Scientist: The target is a ferric uptake regulator family protein from Aquisphaera giovannonii: MPMFENELGKFRVLLALEGYRLTSIQGAVAQVAFAFPPPVSPRAVQSHLVRHFGMAVSLATICRTLARLRDWELIRLSPGPENDP

The starting nanobody, numbered sequentially along its chain, is: QVQLVESGGGLVQAGGSLRLSCAASGYTPHIFAMGWFRQAPGKEREGVAAMINSDGTGLYADSVKGRFTISRDKGKNTVYLQMDSLKPEDTATYYCAAWFRNPDDNEPQHWGQGTQVTVSS

Computed backbone of the complex, before any changes:
């Protein structure tokens, strides 16, 4: 049963607007990232994917996916200026 | 059975503005998102903007960020696309589209008839 269906739906819609399809690897990275408290660590995501999904995904792929999720505000939203990096 | 009805297209000079509307009628409780795609002659259809029904999040293609704004009528299945600073390359047929559940694939499940937007130099 997929977790975070609403967040994944937003990601799919955004990818559709850009002419891309959500890959199974991007979906797995996203689901793990949604489950982690911010800030999300690429290395922690990588370890989690191996442990719980049996997936060896490069850090480069993870970082690209996480950057996309962050740029689109899907995995972290600053509540105000004092929390802005 | 859902119908998507677009309105607001037309001819406008470069630098001008238009506002498109799309209303969904019929069975609507499963709309996850509504948005806009466009297609110019001889080109592939491309995404423009989408509104996420649950929280009002607007999503935009890079080509229109800062110039176009998607909005909705709260409590209704109607979305609007405010198009400012229009350029000749924005000339296209604009289609309203809807995702009626969390999409298992990227494609919208329903499409409108399209409305023509022509931007002259």
């Amino acid at each position: 049963m997929p977790m975070f269906e609403n967040e994944l739906g937003k990601f799919r819609v955004l990818l559709a607007l850009e002419g891309y399809r959500l890959t199974s690897i991007q979906g797995a990275v996203a689901q793990v990232a949604f489950a982690f408290p911010p800030p999300v660590s690429p290395r922690a995501v990588q370890s989690h994917l191996v442990r719980h999904f049996g997936m060896a995904v490069s850090l480069a792929t993870i970082c690209r996916t996480l950057a996309r999720l962050r740029d689109w505000e899907l995995i972290r939203l600053s509540p105000g200026p004092e929390n802005d990096p | 059975q859902v119908q998507l009805v677009e309105s607001g297209g037309g001819l406008v000079q470069a630098g001008g503005s238009l506002r498109l509307s799309c209303a969904a009628s019929g069975y609507t409780p499963h709309i996850f998102a509504m948005g806009w795609f466009r297609q110019a002659p001889g080109k592939e259809r491309e995404g423009v903007a989408a509104m996420i029904n649950s929280d009002g999040t607007g999503l935009y293609a890079d080509s229109v960020k800062g110039r176009f704004t998607i909005s909705r009528d709260k409590g209704k299945n109607t979305v609007y696309l405010q198009m400012d600073s229009l350029k000749p390359e924005d000339t296209a047929t604009y289609y309203c589209a809807a995702w009626f559940r969390n999409p298992d694939d990227n494609e919208p499940q329903h499409w409108g008839q399209g409305t023509q937007v022509t931007v002259s130099s």

All structures and binding outcomes here are computed, not measured.

The first mutant is A50P/I52V/D55G/W99Y. Binder A50 rests on target L17, I52 on K10 and V13, and W99 on V13, while D55 forms a salt bridge with K10. Does binding increase, decrease or stay unchanged?

Colleague: Predicted binding decreases sharply, and no reliable pose emerges. Removing a salt bridge while altering several nonpolar contacts may be too much at once. We keep the starting design.

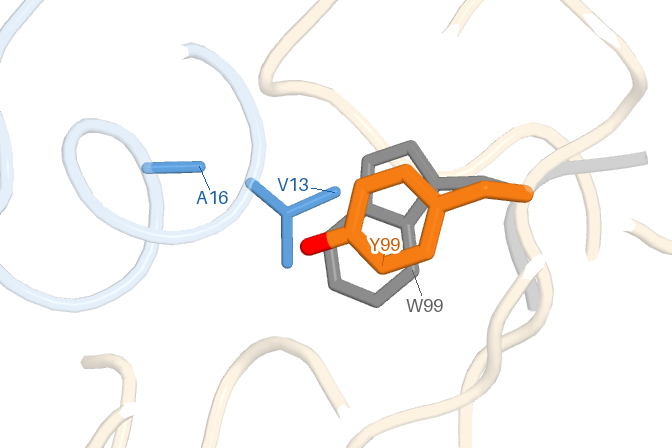
W99Y near target V13 and A16, laid onto the starting pose, with the old side chain gray, the new one orange and target residues blue. Each close-up shows one of several predicted models, with close polar atoms joined by dashes; the text counts only contacts that most of the models share.

Scientist: In L59Y/W99N/N102A/D105P, CDR2's L59 sits against target V13 and L14, W99 covers V13, and N102 and D105 graze E5 and R12 respectively. What happens to binding?

Colleague: It is predicted to weaken greatly, with no dependable placement. Asparagine probably cannot replace tryptophan's broad nonpolar face, though any of the substitutions could contribute.

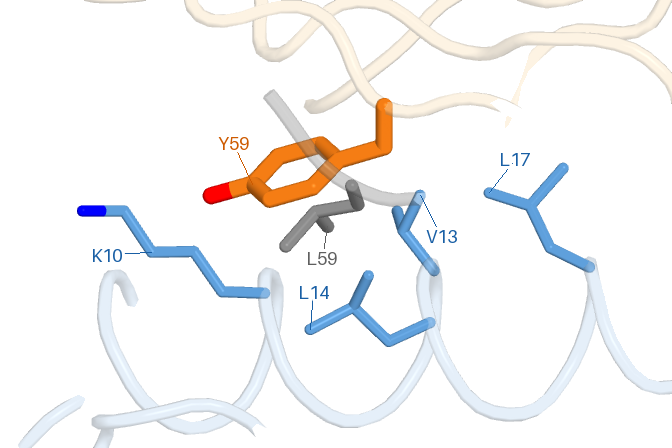
L59Y with target K10, V13, L14 and L17.

Scientist: A33L/L59F changes CDR1's A33, which brushes target V13, and again L59, on V13 and L14. Better binder, worse or equivalent?

Colleague: Much worse in the prediction, with no trustworthy pose. Both side chains grow beside V13, so crowding is plausible.

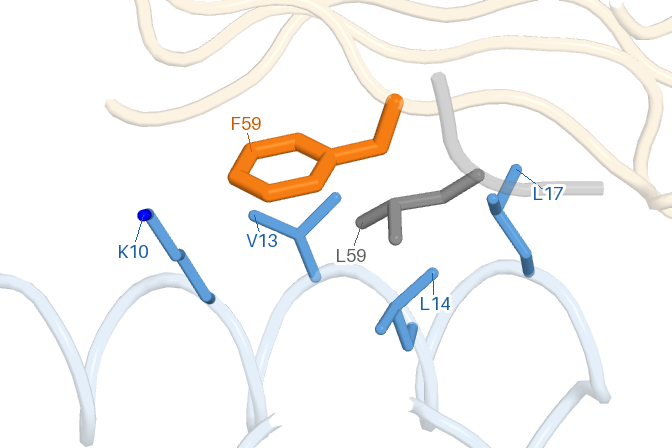
L59F with target K10, V13, L14 and L17.

Scientist: For I52E/N106Y, I52 lies on target K10 and V13. CDR3's N106 contacts A16 and R21 and hydrogen-bonds to Y20's backbone. Is strength sacrificed?

Colleague: Yes, predicted strength falls. E52 keeps K10 but loses V13, and Y106 lies against R12, R21 and L22 without the backbone bond. Either loss could matter.

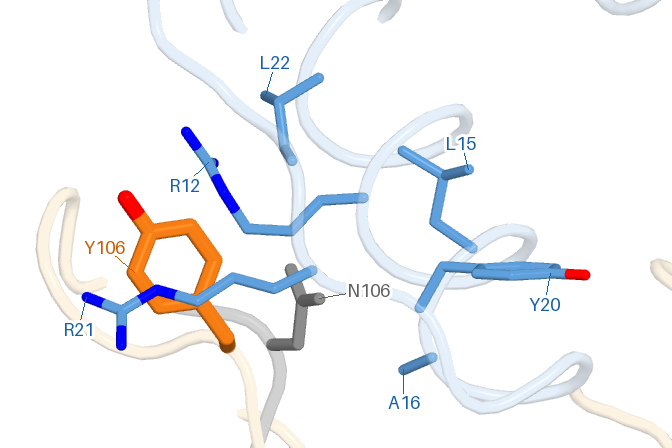
N106Y with target R12, L15, A16 and Y20 to L22.

Scientist: L59M/D104S replaces L59, on target V13 and L14, and D104, whose backbone bonds to R12. Does it improve on the current lead?

Colleague: No, predicted binding is on a par, so the lead stays. Flexible, nonpolar methionine keeps both contacts, while S104 only skims R12. Binder N106 gains a bond to L22's backbone, perhaps offsetting binder D62's lost bond to E18.

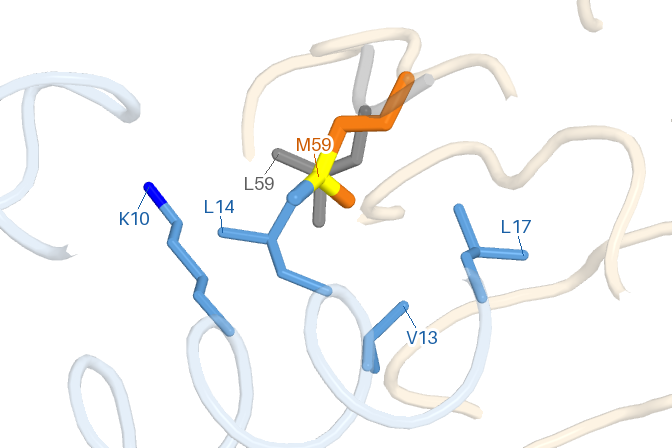
L59M with target K10, V13, L14 and L17.

Scientist: In F32L/N53S, CDR1's F32 leans on target G9 and V13, while CDR2's N53 has no lasting contact. Would the hold be compromised?

Colleague: Unlikely; it is predicted to tighten, making this the current lead. L32 keeps only G9, and S53 stays uninvolved. Leucine may fit the helix better, but the contacts don't explain the gain.

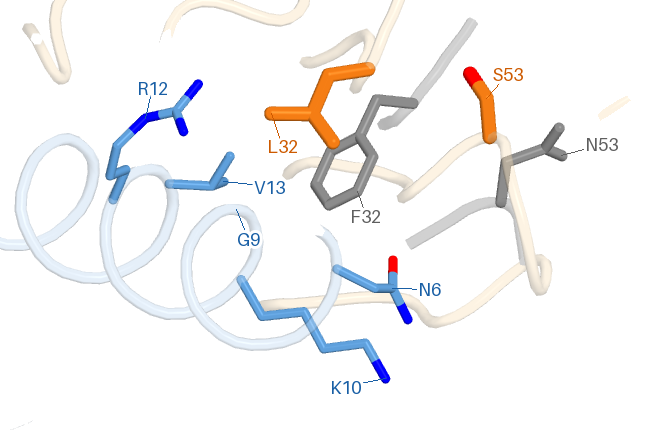
F32L/N53S with target N6, G9, K10, R12 and V13.

Scientist: How would you classify A33N/N106A? A33 grazes target V13. N106 now contacts R12, A16 and L22 and bonds to the backbones of Y20 and L22.

Colleague: A large predicted decrease, with no convincing pose. Alanine's side chain cannot hydrogen-bond, and asparagine may be too large or polar beside V13.

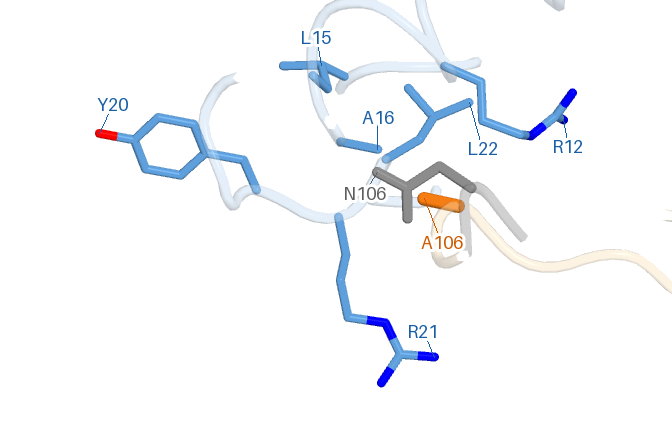
N106A with target R12, L15, A16 and Y20 to L22.

Scientist: What does D55Y/N106V do? D55 pairs with target K10, and N106 holds the Y20 and L22 backbones.

Colleague: It weakens modelled binding. Y55 contacts N6 and hydrogen-bonds to E7 and K10, V106 meets L15, A16 and L22, and binder L32 leaves G9. The new contacts apparently cannot repay the lost salt bridge and backbone bonds.

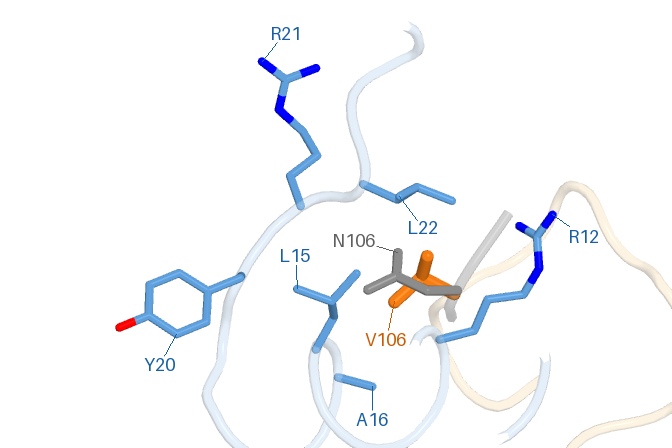
N106V with target R12, L15, A16 and Y20 to L22.

Scientist: Evaluate F100D/D105T/N106S/Q109S, all in CDR3. F100 brushes target R12, D105's backbone bonds to it, N106 holds the Y20 and L22 backbones, and Q109 has no steady partner.

Colleague: A better predicted binder, and our new lead. D100 adds a backbone bond to R12, T105 keeps one, and S106 preserves the Y20 and L22 bonds. S109 stays uninvolved, and framework F37 leaves target L17. Holding R12 more fully may help, but no substitution is isolated.

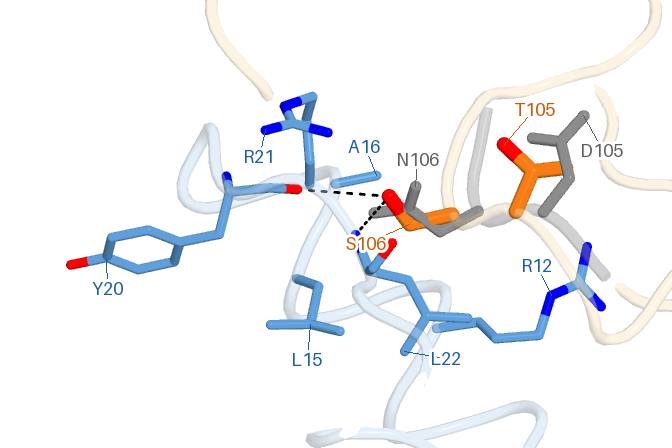
N106S/D105T with target R12, L15, A16 and Y20 to L22.

Scientist: Does L32R/N102T cost strength? L32 rests on target G9, and N102's backbone bonds to R12.

Colleague: Yes, computed strength drops. T102 keeps that bond. R32 forms a salt bridge with E5, but binder R101 loses its own, and D62 releases E18. The arginines may compete for one partner.

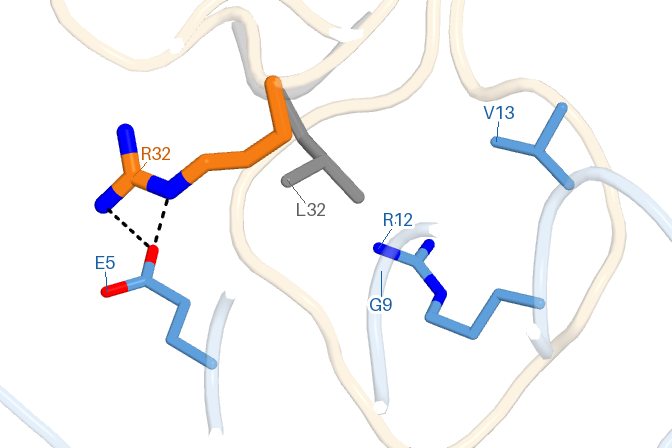
L32R with target E5, G9, R12 and V13.

Scientist: For D55E/S106Y, D55 bonds to target N6 and pairs with K10, while S106 contacts R12 and holds the Y20 and L22 backbones. Any improvement?

Colleague: No, predicted binding declines steeply, without a settled pose. Glutamate keeps the charge but reaches farther, and tyrosine probably cannot reproduce serine's close backbone bonds.

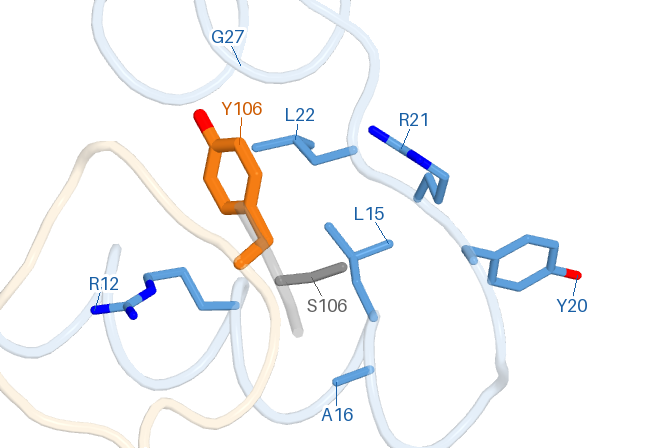
S106Y with target R12, L15, A16, Y20 to L22 and G27.

Scientist: Would P103V/S106I compromise the hold? P103 skims target R12 and L22, and S106 bonds to the Y20 and L22 backbones.

Colleague: Yes, severely, by prediction. I106 touches L15, A16, R21 and L22 but forfeits those bonds. V103's backbone gains R12, while binder N102 loses it and R101 loses E5. Nonpolar contact seems a poor replacement, and removing proline may also loosen CDR3.

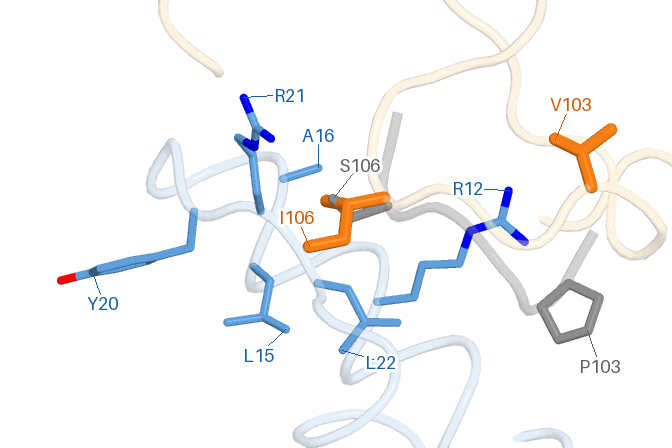
S106I/P103V with target R12, L15, A16 and Y20 to L22.

Scientist: Classify L32I/D104Y/T105L/S106A. L32 meets target G9, D104 grazes L22, T105's backbone bonds to R12, and S106 holds Y20 and L22.

Colleague: Predicted binding decreases. I32, Y104 and L105 retain their predecessors' contacts. A106 touches R12 and L22 without the backbone bonds, pointing to the missing hydroxyl, though binder D62 also loses E18.

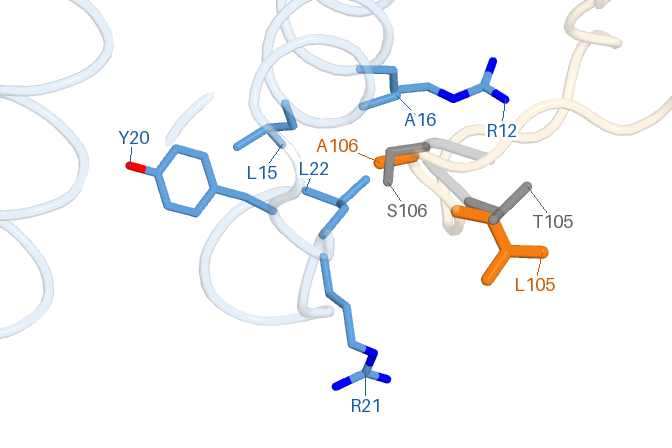
S106A/T105L with target R12, L15, A16 and Y20 to L22.

Scientist: What does D55K/D104Y do? D55 engages target N6 and K10, and D104 just brushes L22.

Colleague: It greatly weakens predicted binding. K55 finds no stable partner, while Y104 still brushes L22. Placing a positive charge beside K10 is the likelier cause.

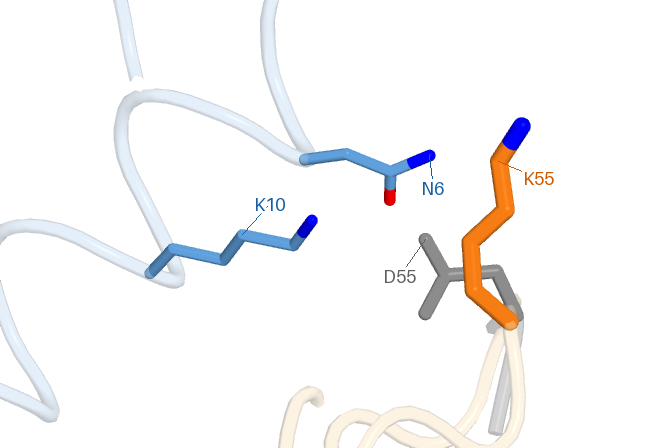
D55K with target N6 and K10.

Scientist: Evaluate H30G/D104F. CDR1's H30 has no steady contact, and D104 grazes target L22.

Colleague: A better binder in the model, so it becomes the lead. G30 stays uninvolved and F104 still only grazes L22. Binder D100 gains a salt bridge with R12, while I52 loses V13. The benefit may be indirect, through loop shape, and could come from either substitution.

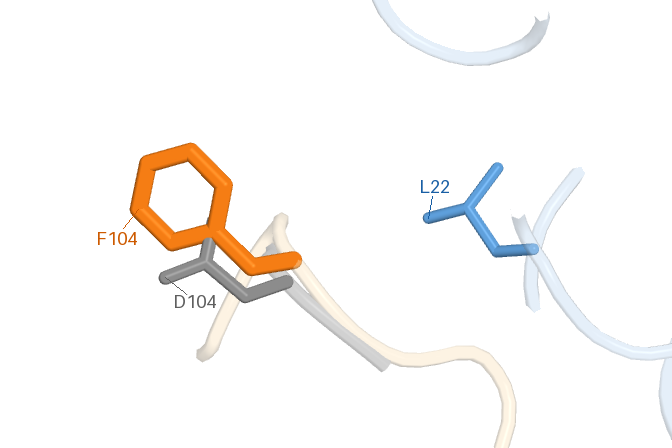
D104F with target L22.

Scientist: Does R101S/F104L sacrifice strength? R101 lies against target E5 in a salt bridge, and F104 skims L22.

Colleague: Yes, expected strength falls. S101 only brushes R12, and L104 still skims L22. Binder I52 regains V13, but the lost charge pair probably outweighs that.

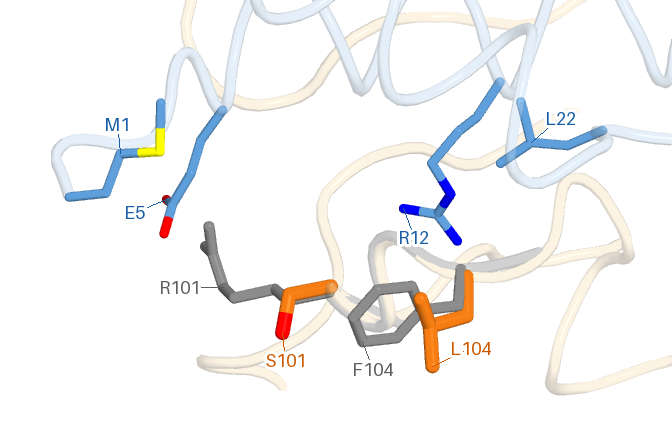
R101S/F104L with target M1, E5, R12 and L22.

Scientist: Does W99R/S106M improve on the lead? W99 covers target V13 and A16, and S106 holds the Y20 and L22 backbones.

Colleague: No, predicted binding declines drastically, leaving no reliable pose. Arginine brings charge to a nonpolar patch and methionine lacks serine's hydroxyl; either could be responsible.

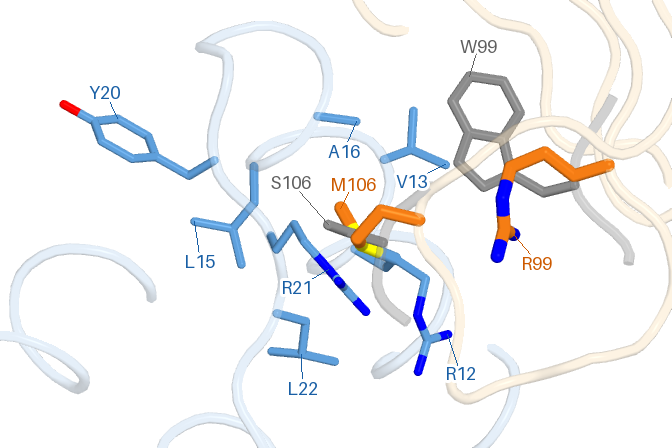
S106M/W99R with target R12, V13, L15, A16 and Y20 to L22.

Scientist: Would R101I/N102D compromise the hold? R101 pairs with target E5, and N102's backbone bonds to R12.

Colleague: Yes, it is predicted to loosen. I101's backbone bonds to R12, but D102 disengages, the E5 pairing goes, and binder D100 loses its R12 salt bridge. Gains at binder L32, G47 and I52 apparently cannot compensate.

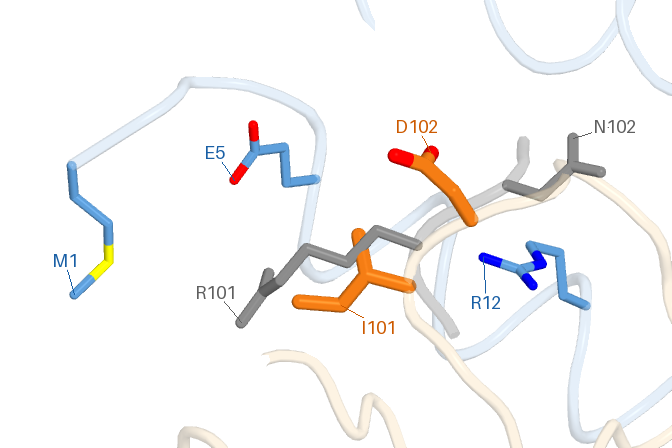
R101I/N102D with target M1, E5 and R12.

Scientist: Which design is best overall?

Colleague: The one combining F32L/N53S, F100D/D105T/N106S/Q109S and H30G/D104F. It is predicted to bind far better than the start, with a confidently modelled interface: QVQLVESGGGLVQAGGSLRLSCAASGYTPGILAMGWFRQAPGKEREGVAAMISSDGTGLYADSVKGRFTISRDKGKNTVYLQMDSLKPEDTATYYCAAWDRNPFTSEPSHWGQGTQVTVSS

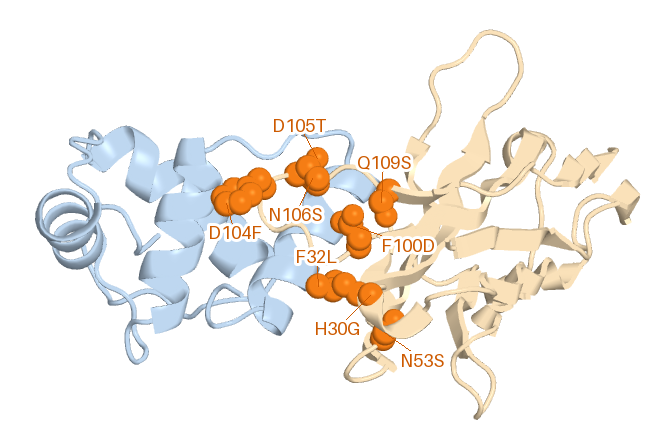
The whole final complex, target pale blue and binder pale orange, with side chains that differ from the start as orange spheres.

Scientist: What does this target want from a binder?

Colleague: The predictions favor nonpolar cover for its helix: binder L32 on G9, A50 on L17, L59 on V13 and L14, and W99 on V13 and A16. Methionine appears tolerated at 59.

Around that patch, they favor complementary charges: binder D55 for K10, D100 for R12 and R101 for E5. The backbones of binder residues 100, 102 and 105 also hold R12. Position 106 suits a small polar side chain, serine or asparagine, that bonds to the backbones of target Y20 and L22.

Substitutions always came in groups, so individual roles are inferred. Still, the predictions argue against enlarging A33, aromatics at 59, replacing W99, removing the charges at 55 or 101, a competing arginine at 32, and nonpolar or bulky side chains at 106.